Side-chain changes in a nanobody designed against a bacterial methyltransferase

The target, a bacterial methylated-DNA--[protein]-cysteine S-methyltransferase, has this sequence: MQKPYSERPITSFQKRVAEAVKKIPRGETRTYQDVAEMIGQPFACRAVGNALNKNRNPNVPCHRVIRSDGSLGGYGMGGAEQKRRRLKEEGVDI

The starting binder is a nanobody with this sequence: EVQLVESGGGVVQPGGSLRLSCVASRISIRNSIFVWYRQTPGNQRDWLAIIYSSGSAGYADSVKGRFTVSRDNAKNTVYLQMNSLRPEDTALYYCRDITRNYWGQGTLVTVSS

A model of the two together, with the target as the first chain:
């Protein structure tokens, strides 16, 4: 068994974002602003979006993070269509 | 049902202090992250302070050095100690369990001479 060759170093910011997002329960969503607030950097909403868009770790449930208006936003592991599919599988009404 | 109830608001003169409490029922706060916000009519809610389950805390620049957030897991309570209060601190203050996404109803703080 091998770790992915393309696993990239992550910044401390990206790590804090990932740790916050892991706390979102299956079947729930939070906004990018919520995640920025969870990491103590409430003005960093766009940076949170950028960090989640770069995420390739499947153990971080980035699909559970959406925009404040309820729209999906981006998703680095298959785009908005894949994000919608994962949320529907979890019982989220989108 | 889960409830967060804020208390300790009131009227105070500039330079004064208040201690706000956020008491949780029907859940343990032990593993949750809490945020304090404030809001004035017609404005967006301002993020003020965060307290992690570890007890580590963070603050908005506008309140750093004047406000202190703390938690007492045995009393199932989160606190906001507010010192050196100013008229611009007048607002409705809310706590939130941001981990479980529960909101309190708010407690009013008025700072005026």
């Amino acid at each position: 068994m091998q770790k992915p060759y393309s696993e990239r170093p992550i910044t401390s910011f990206q790590k804090r974002v990932a740790e916050a997002v892991k706390k979102i329960p299956r079947g729930e969503t939070r906004t990018y602003q919520d995640v920025a607030e969870m990491i103590g950097q409430p003005f960093a909403c766009r940076a949170v979006g950028n960090a989640l868009n770069k995420n390739r770790n499947p153990n971080v449930p980035c699909h559970r993070v959406i925009r404040s208006d309820g729209s999906l936003g981006g998703y680095g592991m298959g785009g908005a269509e894949q994000k919608r599919r994962r949320l529907k599988e979890e019982g989220v009404d989108i | 049902e889960v409830q967060l109830v804020e208390s300790g608001g009131g009227v105070v003169q500039p330079g004064g202090s208040l201690r706000l409490s956020c008491v949780a029922s029907r859940i343990s706060i032990r593993n949750s992250i809490f945020v304090w916000y404030r809001q004035t009519p017609g404005n967006q809610r301002d993020w003020l302070a965060i307290i992690y389950s570890s007890g580590s805390a963070g603050y908005a620049d506008s309140v750093k050095g004047r406000f202190t957030v703390s938690r007492d897991n045995a009393k199932n309570t989160v606190y906001l100690q507010m010192n050196s209060l100013r008229p611009e601190d007048t607002a409705l203050y809310y706590c939130r369990d941001i981990t479980r996404n529960y909101w309190g109803q708010g407690t009013l703080v008025t700072v005026s001479s």

The site comprises the target's helical residues Glu19, Lys23, Asp34, Glu37, Met38 and Ile39, and its loop residues Pro25, Glu28, Arg30, Gly40 and Pro42. The nanobody meets it with its three CDR loops and with framework residues Tyr37 and Trp47. Numbering is sequential along each chain, without an antibody scheme.

All structures and outcomes here are computed predictions of the interface, not measurements. Each variant is made from the baseline, the best design so far, and compared with it. Mutations are always in the binder.

We begin with Ile98Val in CDR3, where isoleucine rests against the target's Asp34 and Met38. The variant shows much poorer predicted binding and has no reliable placement on the target. Valine is just one carbon smaller, which suggests that the fit against Met38 is exacting. The starting design remains the baseline.

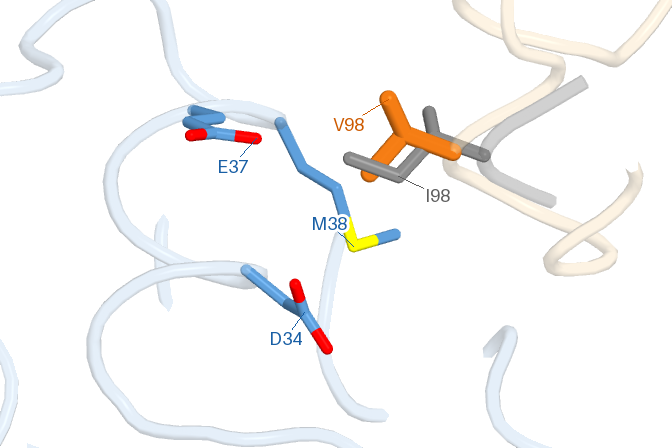
Ile98Val beside the target's Asp34, Glu37 and Met38, with the old side chain gray, the new one orange and target residues blue. Dashes in these pictures mark polar contacts in a single prediction; a bond that most other predictions lack is treated as absent in the text.

Arg100Glu reverses the charge of a CDR3 residue that only grazes the target's Arg30. It produces far weaker modelled binding, with an uncertain pose, and is dropped. An acid near an arginine might seem attractive, so this contact does not explain the loss.

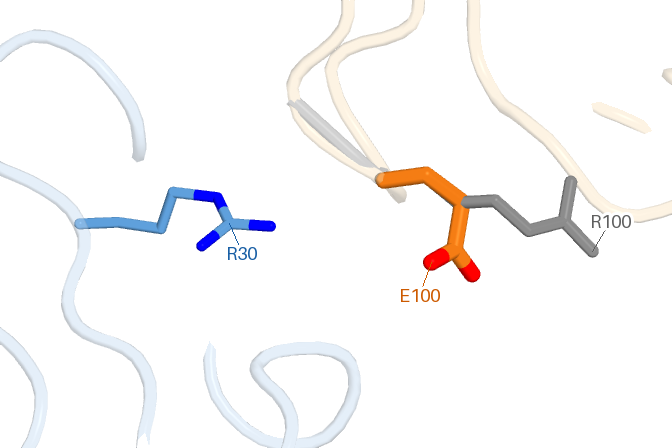
Arg100Glu near the target's Arg30, overlaid on the baseline pose.

Ile98Leu replaces the side chain lying on the target's Asp34 and Met38 with its isomer. The target is predicted to find this a much looser partner, and no dependable complex emerges. Leucine has the same size and hydrophobicity but branches farther from the backbone, so shape probably matters here. Isoleucine stays.

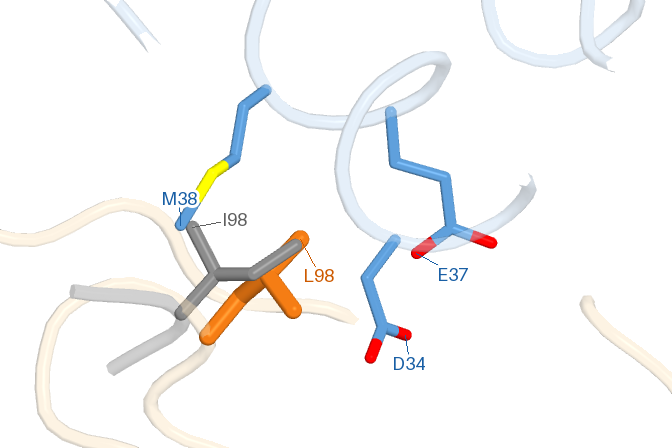
Ile98Leu with the target's Asp34, Glu37 and Met38.

Asn101Trp puts a large ring in CDR3 where asparagine leans on the target's Arg30. The computed effect on affinity is strongly detrimental, and the binding geometry is unresolved. Tryptophan can stack on arginine, but may lack the room here. The baseline is unchanged.

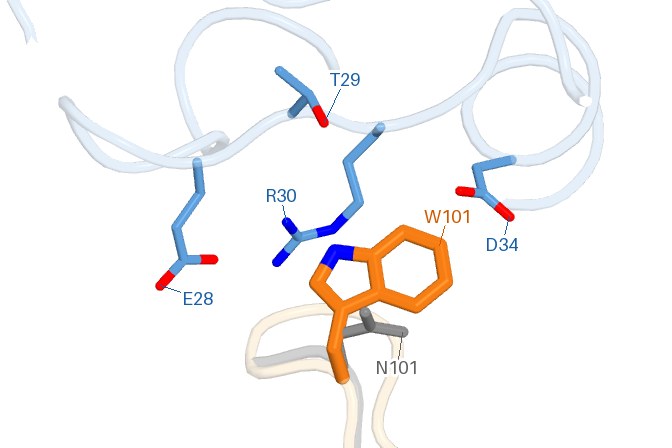
Asn101Trp with the target's Glu28, Thr29, Arg30 and Asp34, overlaid on the baseline pose.

Ile98Lys brings a positive charge to the position touching the target's Asp34 and Met38. It is predicted to be highly unfavorable for binding, with no trustworthy pose, and is discarded. Any attraction to Asp34 apparently cannot replace isoleucine's nonpolar fit.

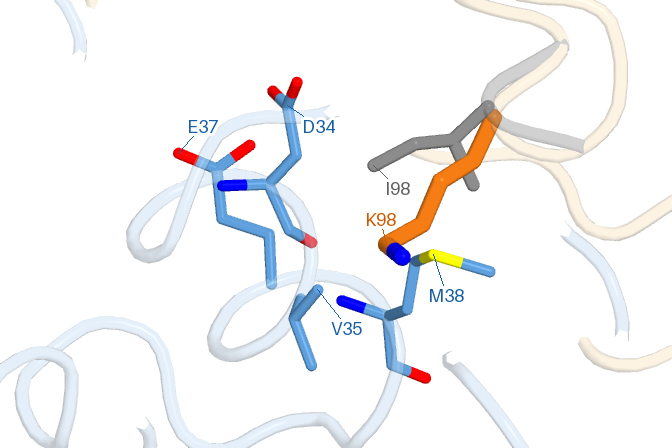
Ile98Lys with the target's Asp34, Val35, Glu37 and Met38, overlaid on the baseline pose.

Thr99Gln lengthens a CDR3 residue whose backbone hydrogen-bonds to the target's Arg30. This variant shows much poorer modelled binding and cannot be placed with assurance, so threonine stays. Glutamine has the same backbone groups, but threonine's branched side chain may help hold them in position.

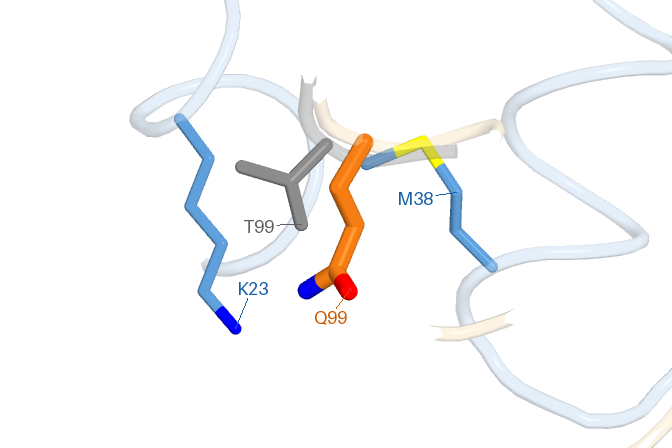
Thr99Gln with the target's Lys23 and Met38.

Arg96Pro, Thr99Leu and Asn101Asp come together in CDR3. Arg96 forms salt bridges with the target's Asp34 and Glu37, while Thr99 and Asn101 contact its Arg30. The trio produces far weaker predicted binding, without a settled pose, and is dropped. Proline cannot form those bridges and restricts the backbone, though blame cannot be assigned to one mutation.

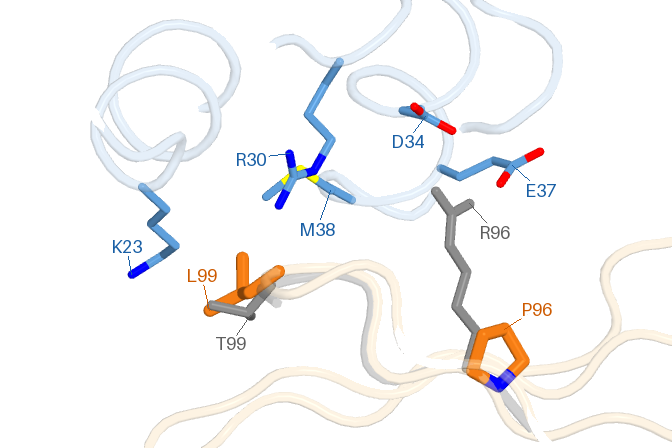
Thr99Leu and Arg96Pro with the target's Lys23, Arg30, Asp34, Glu37 and Met38, overlaid on the baseline pose.

The next variant combines Tyr52His, Arg96Lys and Arg100Ile. Tyr52, in CDR2, hydrogen-bonds to the target's backbone at Met38, Ile39 and Gly40; Arg96 pairs with its Asp34 and Glu37, and Arg100 brushes its Arg30. The target is expected to find this a much looser partner, of uncertain orientation. Histidine has less reach than tyrosine, and lysine lacks arginine's broad, forked tip, so even mild-looking swaps may be costly. None is kept.

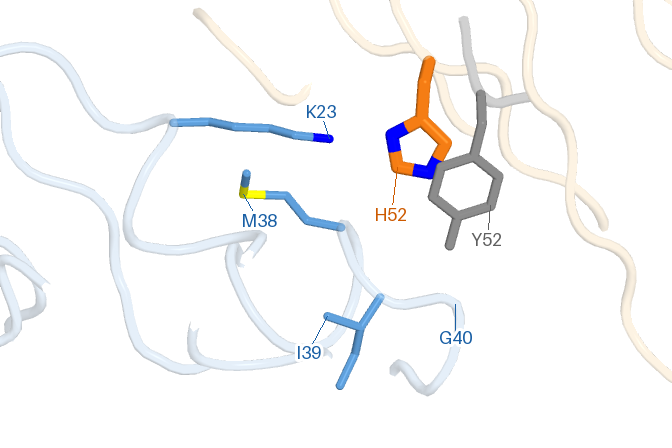
Tyr52His with the target's Lys23, Met38, Ile39 and Gly40.

Tyr52Met, Arg96Asp and Thr99Trp alter the residues that bond to the target's Met38–Gly40 backbone, its two acids and its Arg30, respectively. The predicted effect on affinity is severely detrimental, and no credible pose is found. Aspartate facing Asp34 and Glu37 would turn attraction into repulsion, one plausible cause among several. The baseline holds.

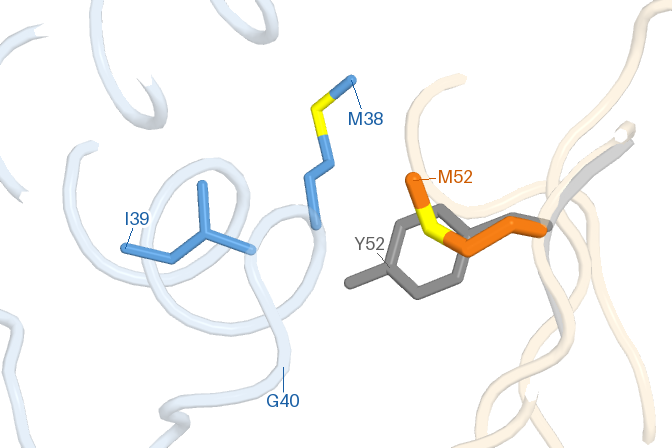
Tyr52Met with the target's Met38, Ile39 and Gly40, overlaid on the baseline pose.

Tyr52Leu, Arg96Tyr and Asn101Leu replace the binder's contacts with that same backbone stretch, the acid pair and Arg30. The combination is computed to be highly unfavorable for binding, leaves the placement in doubt and is rejected. Losing both a hydrogen-bonding hydroxyl and a positive charge probably removes too much polar anchoring.

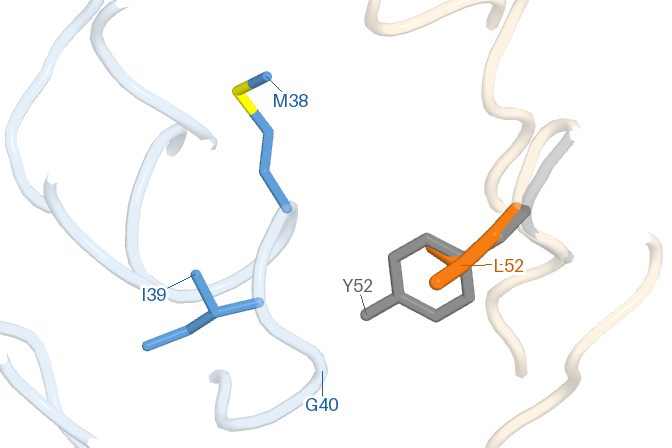
Tyr52Leu with the target's Met38, Ile39 and Gly40, overlaid on the baseline pose.

Ile50Phe, Arg96Tyr and Ile98Asp are tried together. Ile50 of CDR2 and Ile98 both lie against the target's Met38, with Ile98 and Arg96 also meeting its Asp34. The variant shows much poorer predicted binding and no reliable pose, and is dropped. It removes a positive charge and adds a negative one beside the target's acids, which likely contributes; the phenylalanine cannot be judged separately.

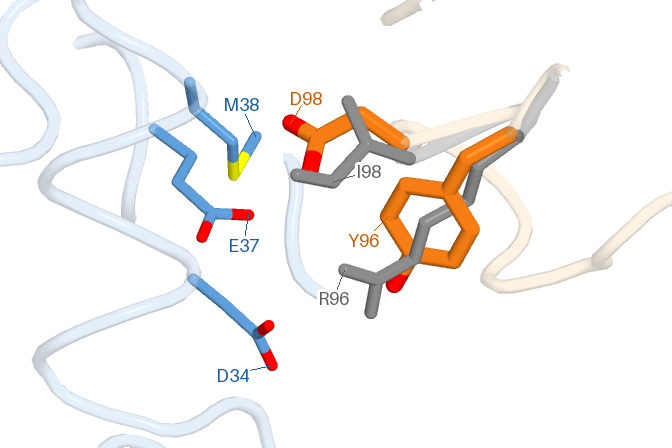
Ile98Asp and Arg96Tyr with the target's Asp34, Glu37 and Met38, overlaid on the baseline pose.

Ile98Glu changes only the residue resting on the target's Asp34 and Met38. It produces far weaker computed binding, with the complex poorly defined. Repulsion from Asp34 may add to the damage, but since valine, leucine and lysine also fare badly, losing isoleucine's shape is the simpler explanation. Isoleucine is retained.

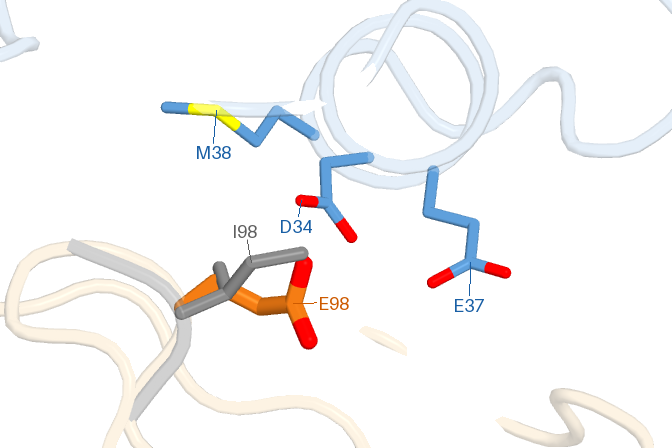
Ile98Glu with the target's Asp34, Glu37 and Met38, overlaid on the baseline pose.

Arg100Asp places a short acid where arginine skims the target's Arg30. The target is predicted to find it a much looser partner, with no clear pose, and it is discarded. Both acids now fare alike, perhaps because the site is already rich in negative charge, although the slight original contact cannot establish this.

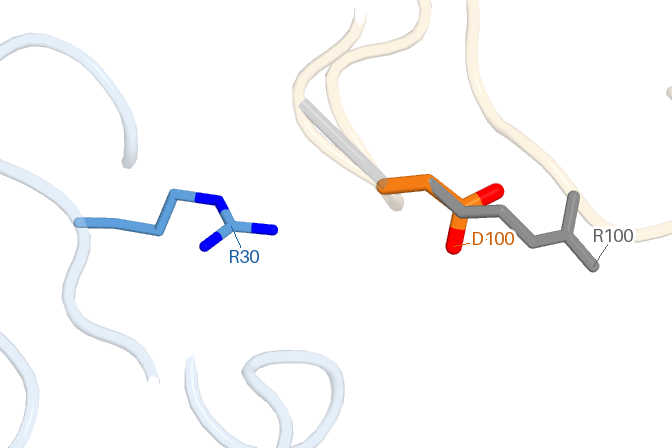
Arg100Asp near the target's Arg30, overlaid on the baseline pose.

Ile33Tyr enlarges a CDR1 residue that sits against the target's Lys23. The predicted effect on affinity is beneficial. Tyr33 touches both Lys23 and Met38, and its ring probably covers their long, largely nonpolar side chains better. Elsewhere in the binder, the Asn31 backbone gains a hydrogen bond to Lys23 and Thr99 settles against it, while Asn101 loses contact with Arg30. This variant becomes the baseline.

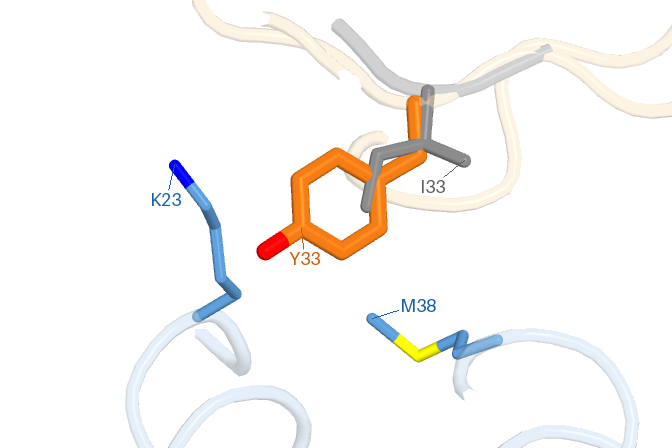
Ile33Tyr with the target's Lys23 and Met38.

Tyr33Lys, Tyr52Asp and Thr99Ser follow. Both tyrosines now touch the target's Met38, Tyr33 and Thr99 touch its Lys23, and Tyr52 and Thr99 keep their hydrogen bonds. The set is modelled as highly unfavorable for binding, with no dependable placement, and is dropped. Stripping two rings from Met38 and setting a lysine beside Lys23 could each be responsible.

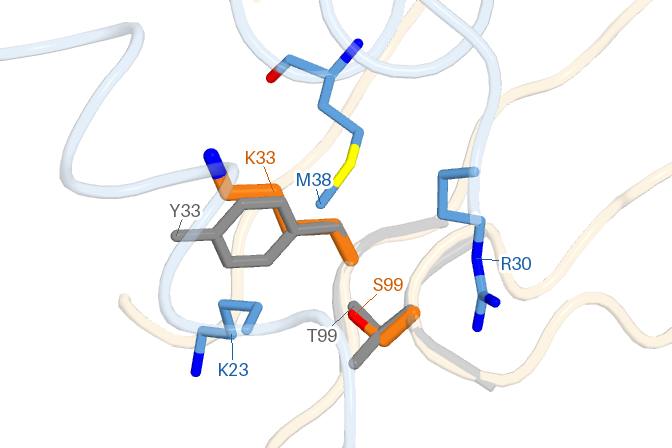
Thr99Ser and Tyr33Lys with the target's Lys23, Arg30 and Met38, overlaid on the baseline pose.

Next come Tyr52Trp, Ser53Asp and Arg100Asn. Tyr52 bonds to the target's Met38–Gly40 backbone, while Ser53 in CDR2 and Arg100 make only glancing contact with its Lys23 and Arg30, respectively. This variant shows better predicted binding. Trp52 keeps the hydrogen bond to the Met38 backbone and lies against Ile39 and Gly40 instead of bonding to them. Asp53 forms a salt bridge with Lys23, and Asn100 lightly brushes Pro25, Glu28 and Arg30. The binder's Asn101 regains Arg30, though its Arg96 now sits near that like charge. The broader ring and the new charge pair are plausible sources of the gain, but no mutation is tested alone. All three enter the baseline.

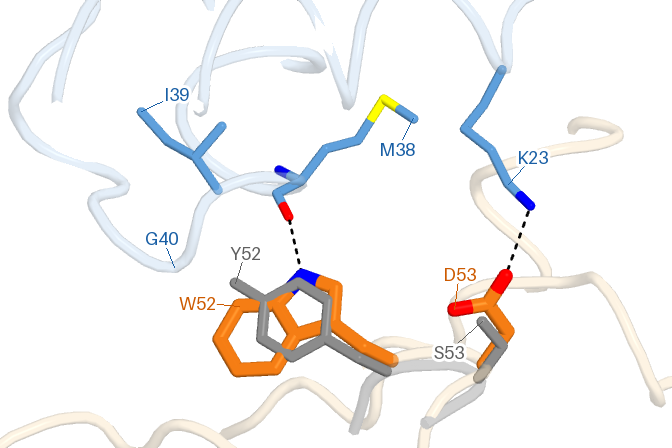
Tyr52Trp and Ser53Asp with the target's Lys23, Met38, Ile39 and Gly40.

Tyr33Gly, Ile98Asp and Asn100Tyr are then combined. Tyr33 covers the target's Lys23 and Met38; Ile98 meets its Asp34 and Met38 and now bonds to Arg30 through the backbone; Asn100 is peripheral. The result is far weaker expected binding and an unresolved pose. Uncovering Met38 at two positions is a likely cause, and the baseline stands.

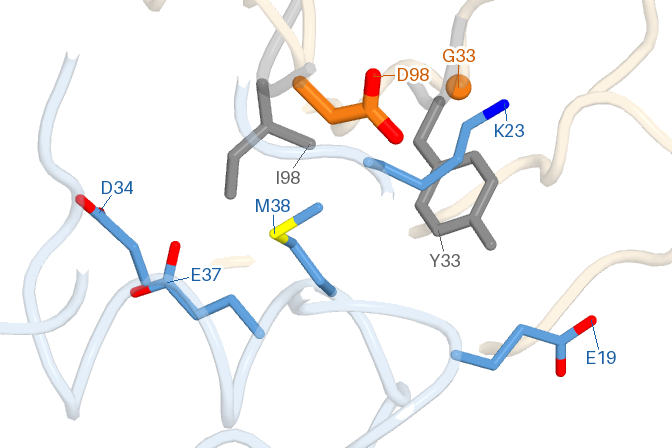
Ile98Asp and Tyr33Gly with the target's Glu19, Lys23, Asp34, Glu37 and Met38, overlaid on the baseline pose.

Tyr33Trp enlarges the ring lying on the target's Lys23 and Met38. The target is predicted to find this an essentially unchanged partner. Tryptophan keeps those contacts and also reaches Ala20, so either ring seems to cover the surface that matters. Tyrosine stays.

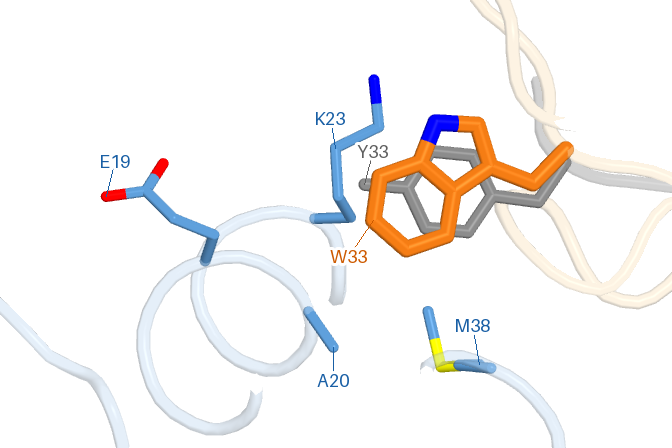
Tyr33Trp with the target's Glu19, Ala20, Lys23 and Met38.

Ile50Gln, Asp53Thr and Ile98Trp change both isoleucines flanking the target's Met38 and the aspartate paired with its Lys23. The computed effect on affinity is strongly detrimental, with no convincing pose, and the variant is dropped. The lost salt bridge, a polar group at 50 and extra bulk at 98 may all contribute.

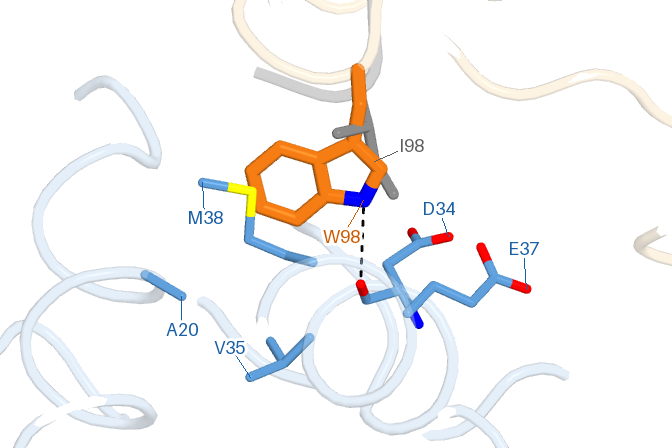
Ile98Trp with the target's Ala20, Asp34, Val35, Glu37 and Met38.

The best design overall carries Ile33Tyr, Tyr52Trp, Ser53Asp and Arg100Asn. It is predicted to bind far better than the starting nanobody, with a confidently modelled interface. Its sequence is: EVQLVESGGGVVQPGGSLRLSCVASRISIRNSYFVWYRQTPGNQRDWLAIIWDSGSAGYADSVKGRFTVSRDNAKNTVYLQMNSLRPEDTALYYCRDITNNYWGQGTLVTVSS

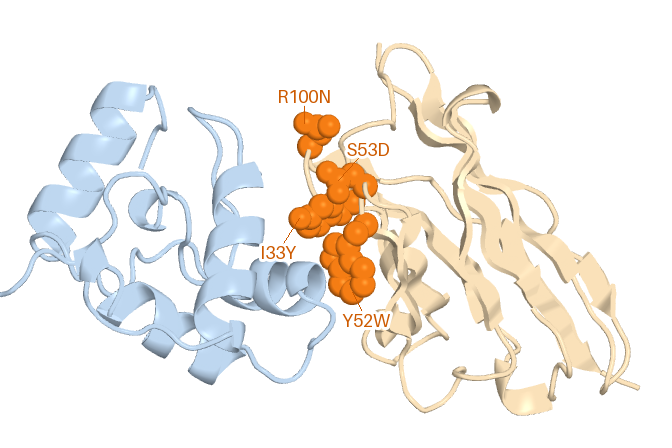
The final complex, with the target pale blue, the binder pale orange and side chains that differ from the start as orange spheres.

For this target, the predictions favor surrounding Met38 with well-fitted nonpolar side chains. Binder position 98 calls for isoleucine, since even close relatives fare badly, and Ile50 supports the same patch. Position 33 suits tyrosine or tryptophan spanning the target's Lys23 and Met38. At 52, the favored designs have a large ring that can hydrogen-bond to the target's backbone.

Around this center, the best model pairs the binder's Arg96 with Asp34 and Glu37, and its Asp53 with Lys23, though neither position is varied alone. The binder's Thr99 and Asn101 meet Arg30, and its framework Tyr37 and Trp47, never mutated, hold Glu37. The predictions argue against any of the tested replacements at 98, acids at 100, glutamine at 99 and tryptophan at 101. They favor preserving the CDR3 contacts while building on those from CDR1 and CDR2.